Q: What surface of the target does the binder cover?

A: The target is an actinomycete ribonuclease H. The binder, a 63-residue minibinder with two helices, lies across a strand and neighboring helices and loops, where nonpolar side chains and exposed backbone are flanked by charged groups. All structures and binding changes here are computed predictions, not observations.

Q: I have these starting sequences.

Target: MITVSTDGSCLKNPGGAIGWAWVNHAGPSMSGGEISGTNQIAELRALLEAVIAHPGSEALLIESDSQYAIKCASEWLPGWKRRGWKTASGGAVQNLELVQGIDRAITERSGPVRFRWVRGHVGNYFNEMADKLAGEAARAVAAAPEPAAPWRGSESPSPQTRPKGLEPEPDLTLF

Binder: MKKQLLYAFKYLAKQIIKDLKQIAKRAKKSGKPFSKKFKKAFGKQLSQNQKTLRFIFIEILKQ

Structure prediction before any mutation:
Amino acid sequence: MITVSTDGSCLKNPGGAIGWAWVNHAGPSMSGGEISGTNQIAELRALLEAVIAHPGSEALLIESDSQYAIKCASEWLPGWKRRGWKTASGGAVQNLELVQGIDRAITERSGPVRFRWVRGHVGNYFNEMADKLAGEAARAVAAAPEPAAPWRGSESPSPQTRPKGLEPEPDLTLF
Amino acid sequence: MKKQLLYAFKYLAKQIIKDLKQIAKRAKKSGKPFSKKFKKAFGKQLSQNQKTLRFIFIEILKQ
């Protein structure tokens, strides 16, 4: 079983620089950043990058302290796919491009992808390593020289989707 | 399996190249040198990302 810790960081949510990281418990790691985003985007990016980087038939266990990212990649995904990428209320799925990318990465992987929620900031060594790398990546992007144009050129995802307070998927339980 | 590893390699390499292009473009337009803190942090990040690409490349060669 391949075990990978993921984490995202956003220096000023929303709109600030973000960092994402994954740490394979056997040693490899990767991180990167974007000039602007959200906490949700950073967490989803970390998860997506981890799945893409670990192909194969062996089970992949992803550890995250983001219930939102885990639910997007697991609990909520089947219902969104069945409803043509709409929420139970018929609204737009938040961060749809990233969520669809995660779905494709998981579906195209030959081995299973599993998730484990871990409590952040309580001494989990690999979660803390991923947090450090994500934060360093966000700060590195923020410290780079200012872009020539306003960095507001990237489209913002819909701001409405909060993991906490999202309606349970009651329509999914009926299918 | 070799096809999936090639995709992973290309995807991750593209992400690293994108990061380098963004940094270079911002440096050229600003005309300002990078701080010592940025050079150290980004150098560490790049080194770790390159090690991961090397690992994947070695796995491709084993196929």

The starting binder is our reference until a mutant outranks it. How does K44E/N49D, in its second helix, compare?

A: It ranks far lower, and the mutant cannot be placed reliably. In the reference, K44 forms a salt bridge with target E136 while lying near target K132. N49 rests against target M30 and hydrogen-bonds to the backbone of S31. Reversing one charge and adding another could disturb either site, so neither mutation can be blamed alone.

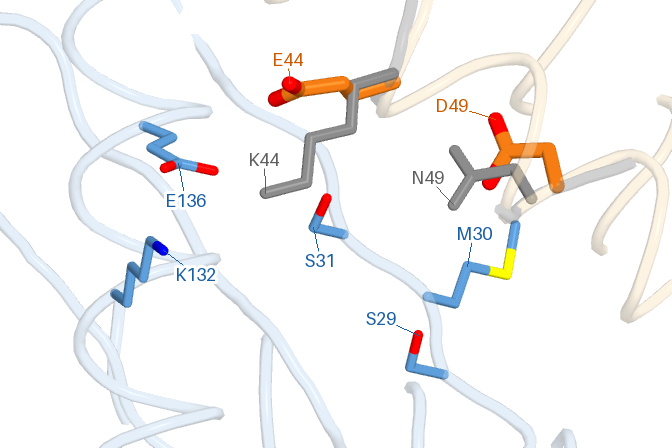
K44E/N49D laid onto the earlier pose near target M30, S31, K132 and E136, with old side chains gray, new ones orange and target residues blue. The close-ups each come from a single predicted structure, whose polar contacts are dashed; a bond that most other predictions lack is treated as absent in the text.

Q: What about L12W, in the first helix?

A: It is expected to hurt badly. Binder L12 fits against target M30 and A53, whereas the tryptophan mutant has no dependable binding arrangement. The ring is probably too bulky for that space.

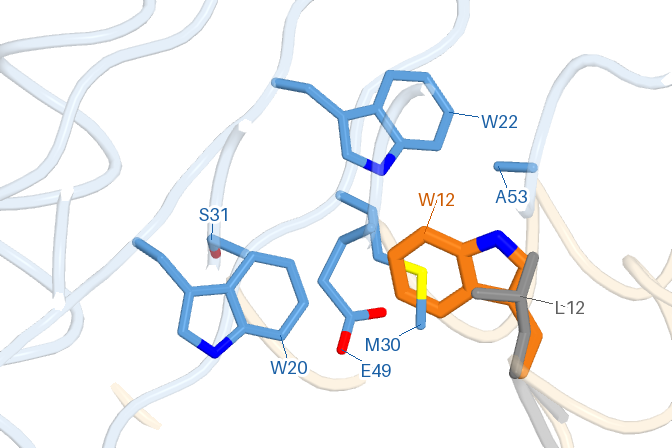
L12W laid onto the earlier pose, beside target W22, M30 and A53.

Q: And N49L?

A: This scores far below the reference, with its placement uncertain. Leucine could still touch target M30, but its side chain cannot hydrogen-bond to the S31 backbone, which suggests that the amide matters.

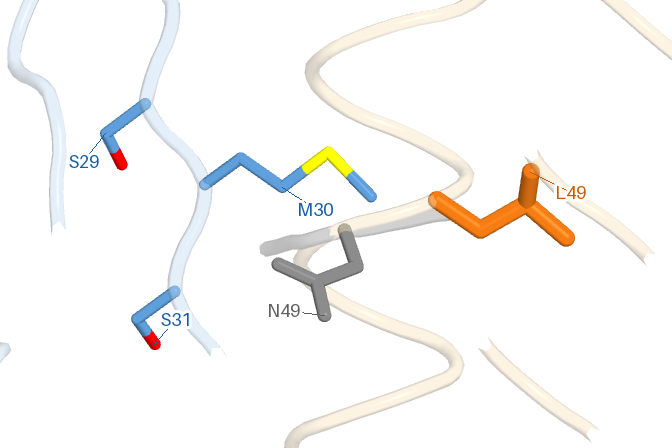
N49L laid onto the earlier pose, by target S29, M30 and S31.

Q: How does Q4T/F38W fare?

A: The pair is expected to reduce affinity sharply, and no trustworthy complex emerges. Binder Q4 normally touches target P55 and hydrogen-bonds to the G56 backbone, while F38 covers target A140, A143 and A144. Threonine may be too short or tryptophan too large; the effects cannot be separated.

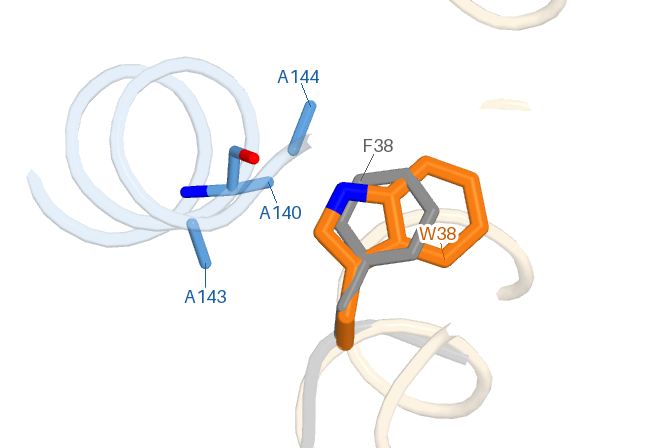
F38W laid onto the earlier pose, against target A140, A143 and A144.

Q: What does Q45L do?

A: It ranks much lower. Binder Q45 lies against target S31, and with leucine the binder's position becomes unclear. A polar group may suit this spot, but that contact hardly explains so large a drop.

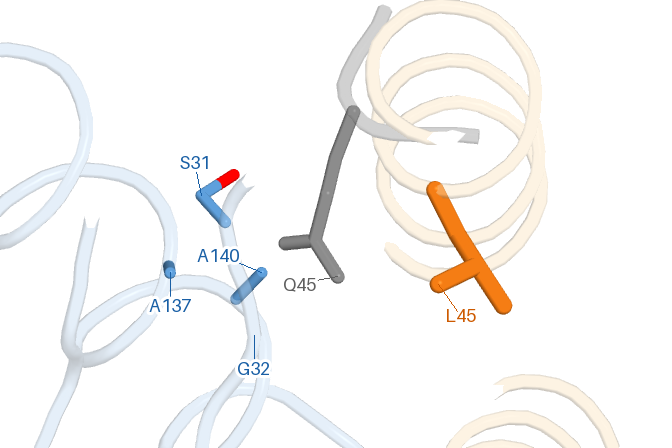
Q45L laid onto the earlier pose, among target S31, G32, A137 and A140.

Q: How about Q4N?

A: It is expected to hurt greatly, and the docking is unreliable. Asparagine keeps the amide but is one carbon shorter, so it may be unable to touch target P55 and reach the G56 backbone as glutamine does.

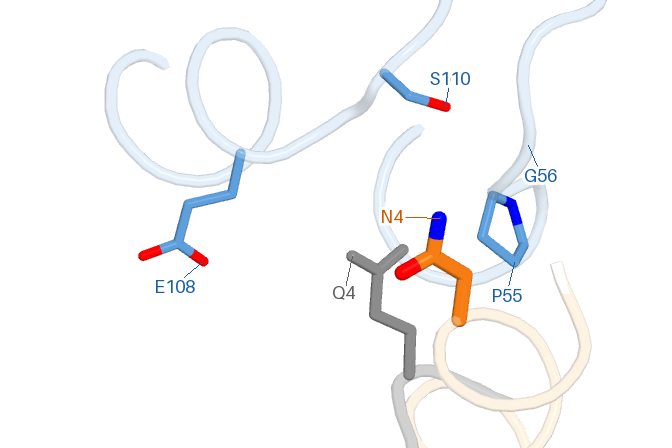
Q4N with target P55, G56 and S110.

Q: Where does F38M land?

A: About level with the reference, which stays. Methionine keeps target A143 and trades A140 and A144 for P145. Meanwhile binder F42 picks up A140 and binder K32 meets P145, perhaps compensating for the missing ring.

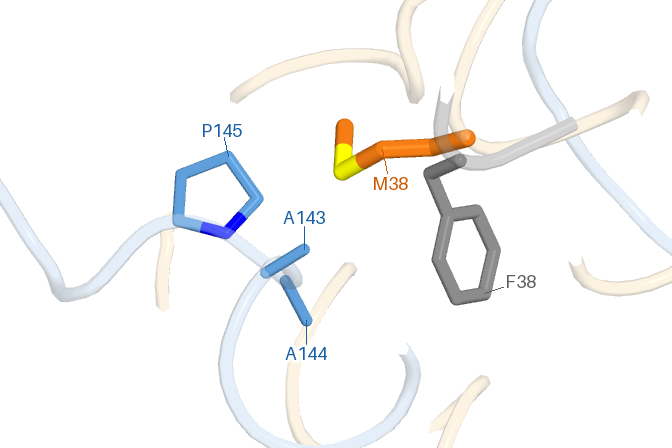
F38M near target A143, A144 and P145, with the old binder laid onto the new pose.

Q: And Q48R?

A: It is expected to enhance affinity and becomes the reference. Binder Q48 only grazes target S29, but arginine lies against target L133 as the binder shifts. Its longer chain probably supplies useful packing, and its positive charge may suit nearby target E136.

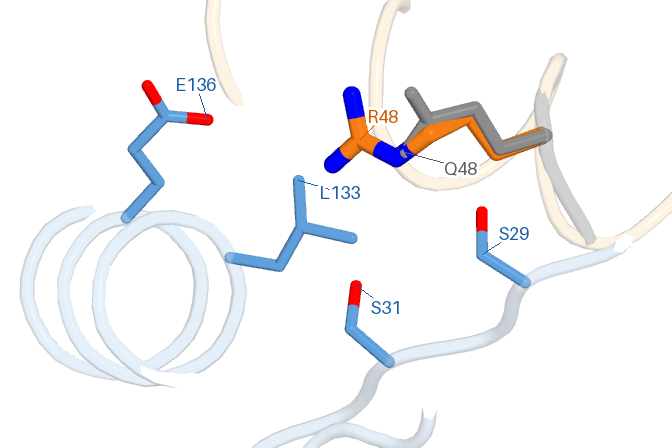
Q48R with target S29, L133 and E136.

Q: What happens on adding Q4E?

A: The mutant scores above the reference and replaces it. With R48 present, Q4 already touches target P55 and hydrogen-bonds to S110 and the G56 backbone. Glutamate keeps all this, also nestling against S110 and bonding to its backbone. The binder moves, and its F55 leaves target P28. A good hydrogen-bond acceptor with glutamine's reach seems to suit these loops.

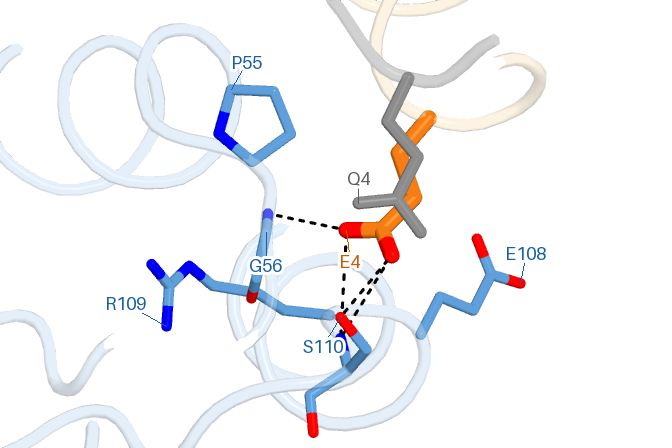
Q4E beside target P55, G56 and S110.

Q: What of S30A, in the binder's first helix?

A: It ranks about the same and is not kept. Serine has no lasting contact with the target. Alanine meets target P145 in a shifted pose, apparently adding little.

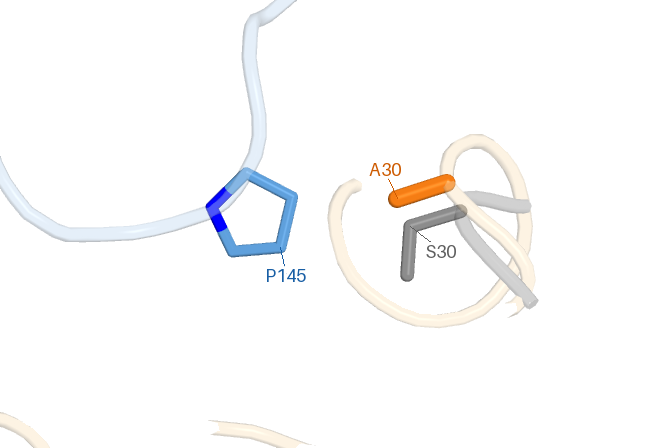
S30A next to target P145.

Q: How does F38I/N49D do?

A: It falls far below the reference in rank. Binder F38 now covers target A140 and A143, but isoleucine retains only A143. D49 still touches target M30 but loses the bond to the S31 backbone, possibly because aspartate lacks asparagine's hydrogen-bond donor. The binder shifts, separating its M1 from target P55 and its I16 from M30, and breaking a salt bridge that the reference has between R48 and target E136. Either mutation could be responsible.

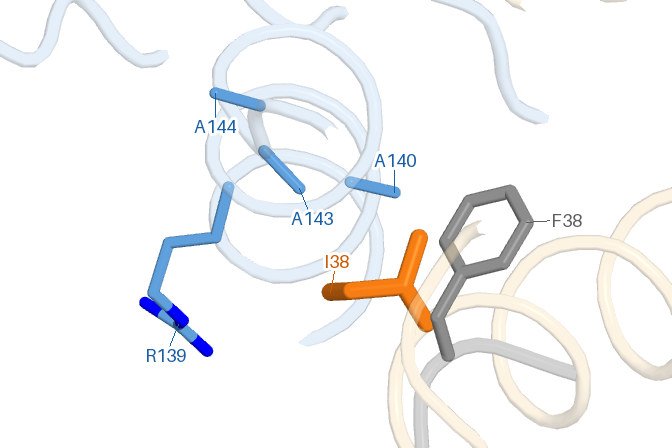
F38I by target A140, A143 and A144.

Q: And M1L/K37V?

A: A large reduction in affinity is expected, with no convincing placement. Binder M1 sits against target P55 and G56, while K37 has no regular partner on the target. Leucine may fit less well, or valine, a poor helix former, may unsettle the second helix.

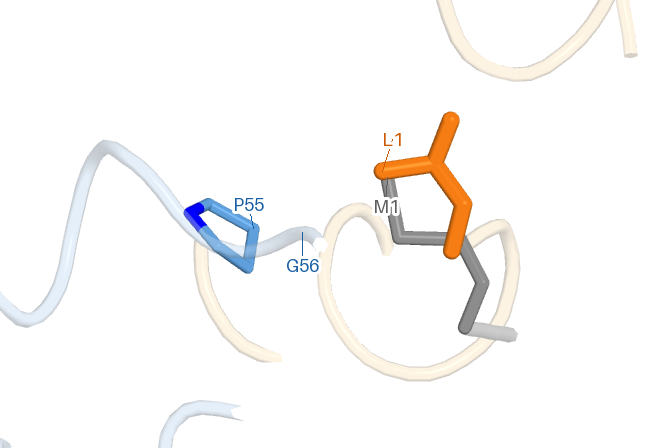
M1L with target P55 and G56.

Q: What does F55W do?

A: It is expected to make little difference, so the reference stands. Binder F55 makes no persistent contact here. The larger ring reaches target P28, but that alone seems insufficient.

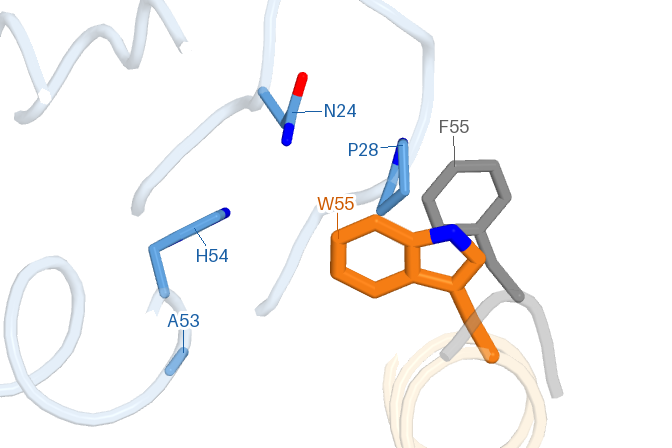
F55W near target P28, A53 and H54.

Q: How about E4L?

A: It is expected to hurt. Leucine cannot make glutamate's hydrogen bonds to target G56 and S110, and only brushes P55 and E108. As the binder shifts, its F55 gains target P28 while its Q45 loses S31. The missing polar bonds are a likely cause.

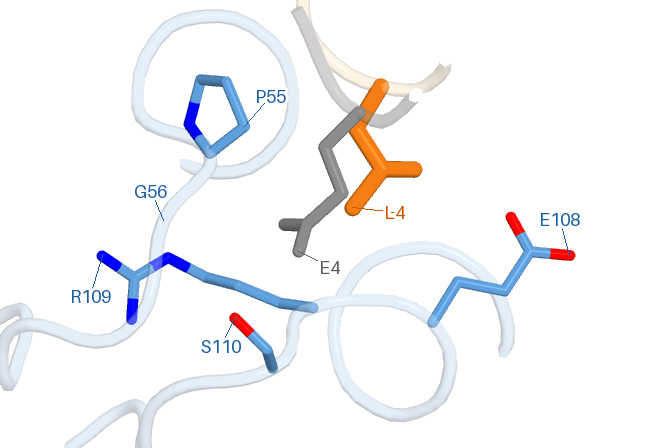
E4L among target P55, G56, E108 and S110.

Q: And K18S?

A: It scores level with the reference and is set aside. Binder K18 forms a salt bridge with target E34 but also sits near the positive target R45. Serine gives up both, so the lost attraction and relieved repulsion may cancel. Elsewhere, binder K29 meets target P147.

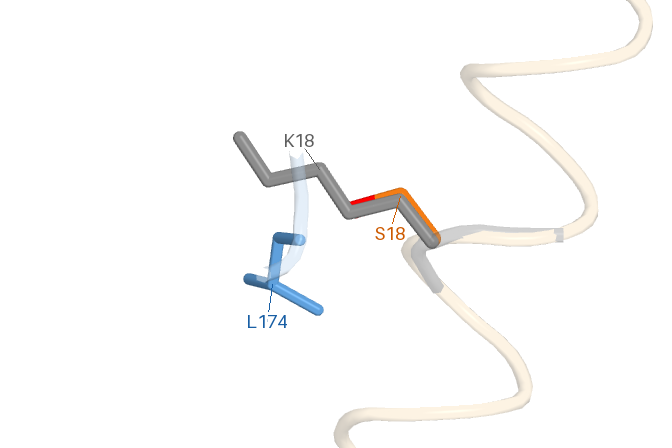
K18S with target L174, the old binder laid onto the new pose.

Q: What comes of K29M?

A: No clear change in affinity is expected, and the reference remains. Methionine contacts target P147, where lysine has no stable partner. Binder F34 gains target A144 and F55 gains P28, while M1 loses P55. These peripheral exchanges seem to balance out.

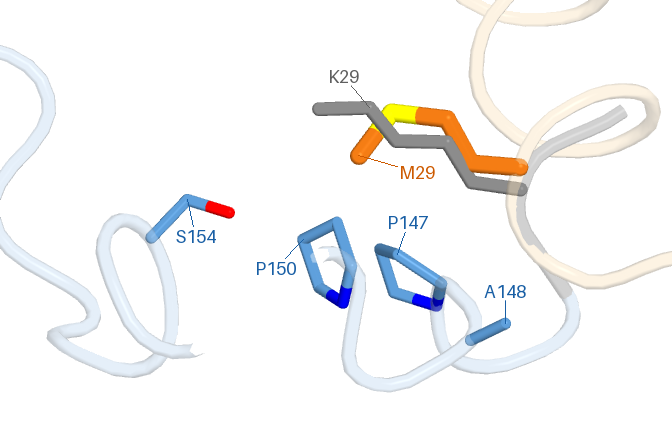
K29M near target P147 and A148, with the old binder laid onto the new pose.

Q: How does L12Y compare?

A: It ranks far lower. Tyrosine keeps leucine's contacts with target M30 and A53, adds I52, and hydrogen-bonds to W22 and E49, including the latter's backbone. Yet the binder is displaced: its T52 gains M30, but its M1 leaves target P55 and its Q45 leaves S31. As with tryptophan, the ring probably crowds the site, and new bonds do not make up for that.

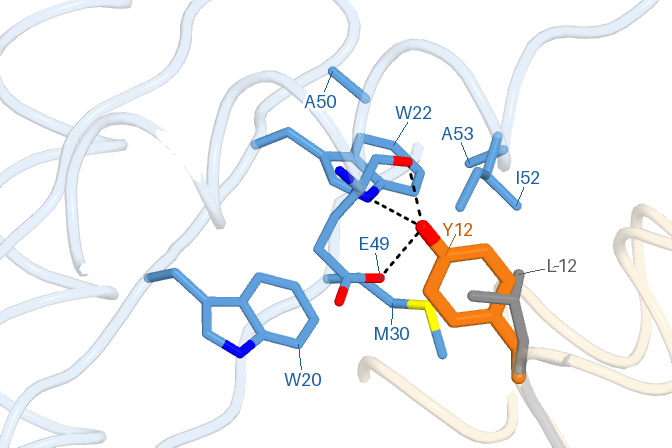
L12Y among target W22, M30, E49 and A53, with the old binder laid onto the new pose.

Q: And F55W/I56Y?

A: Together they are expected to help, and the mutant becomes the reference. W55 again reaches target P28. Binder I56 scarcely meets target A53, whereas tyrosine lies against it and hydrogen-bonds to its backbone. In the shifted pose, binder A8, R26 and A41 gain target A53, I35 and A140, respectively. Binder M1 loses P55, and E4 loses its backbone bonds to G56 and S110. Since F55W alone is neutral, Y56 probably drives the gain, though it may need W55 beside it.

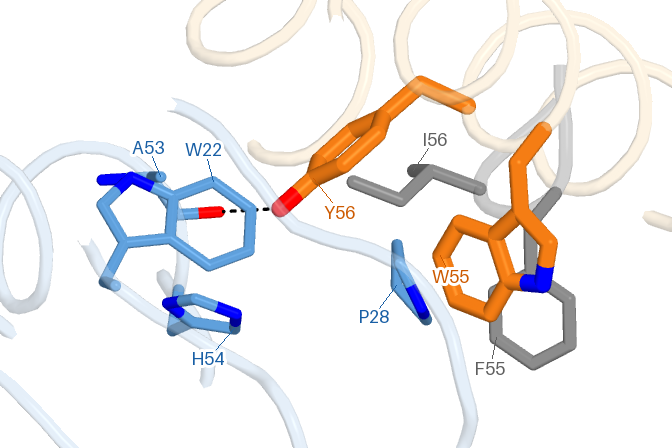
F55W/I56Y with target W22, P28, A53 and H54.

Q: Which design is best overall?

A: The one carrying Q4E/Q48R/F55W/I56Y. It ranks far higher than the start, and its interface is predicted with confidence.

Final binder: MKKELLYAFKYLAKQIIKDLKQIAKRAKKSGKPFSKKFKKAFGKQLSRNQKTLRWYFIEILKQ

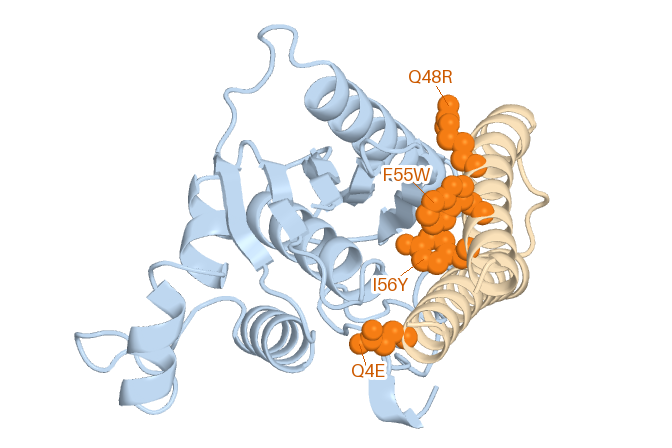
The final complex, with the target pale blue, the binder pale orange and the side chains that differ from the start as orange spheres.

Q: So what does this target want from a binder?

A: Around target M30, the predictions favor leucine at binder position 12, with I16 alongside, and asparagine at 49 bonding to the S31 backbone. They favor glutamate at 4, reaching target P55 and S110, and arginine at 48, lying along target L133 and pairing with E136. Tyrosine at 56, accompanied by tryptophan at 55, suits target A53 and P28. Over the alanines of the target's helix, position 38 takes phenylalanine or methionine.

Binder Y11, R26 and T52 also hydrogen-bond to the target, at E49, the V141 and P145 backbone, and the S29 backbone, respectively, though no mutant tests them.

The predictions argue against large aromatic rings at binder position 12, a shortened or nonpolar side chain at 4, and leucine at 45 or 49. Extra contacts with the target's proline-rich loop from binder positions 29 and 30 bring no predicted gain.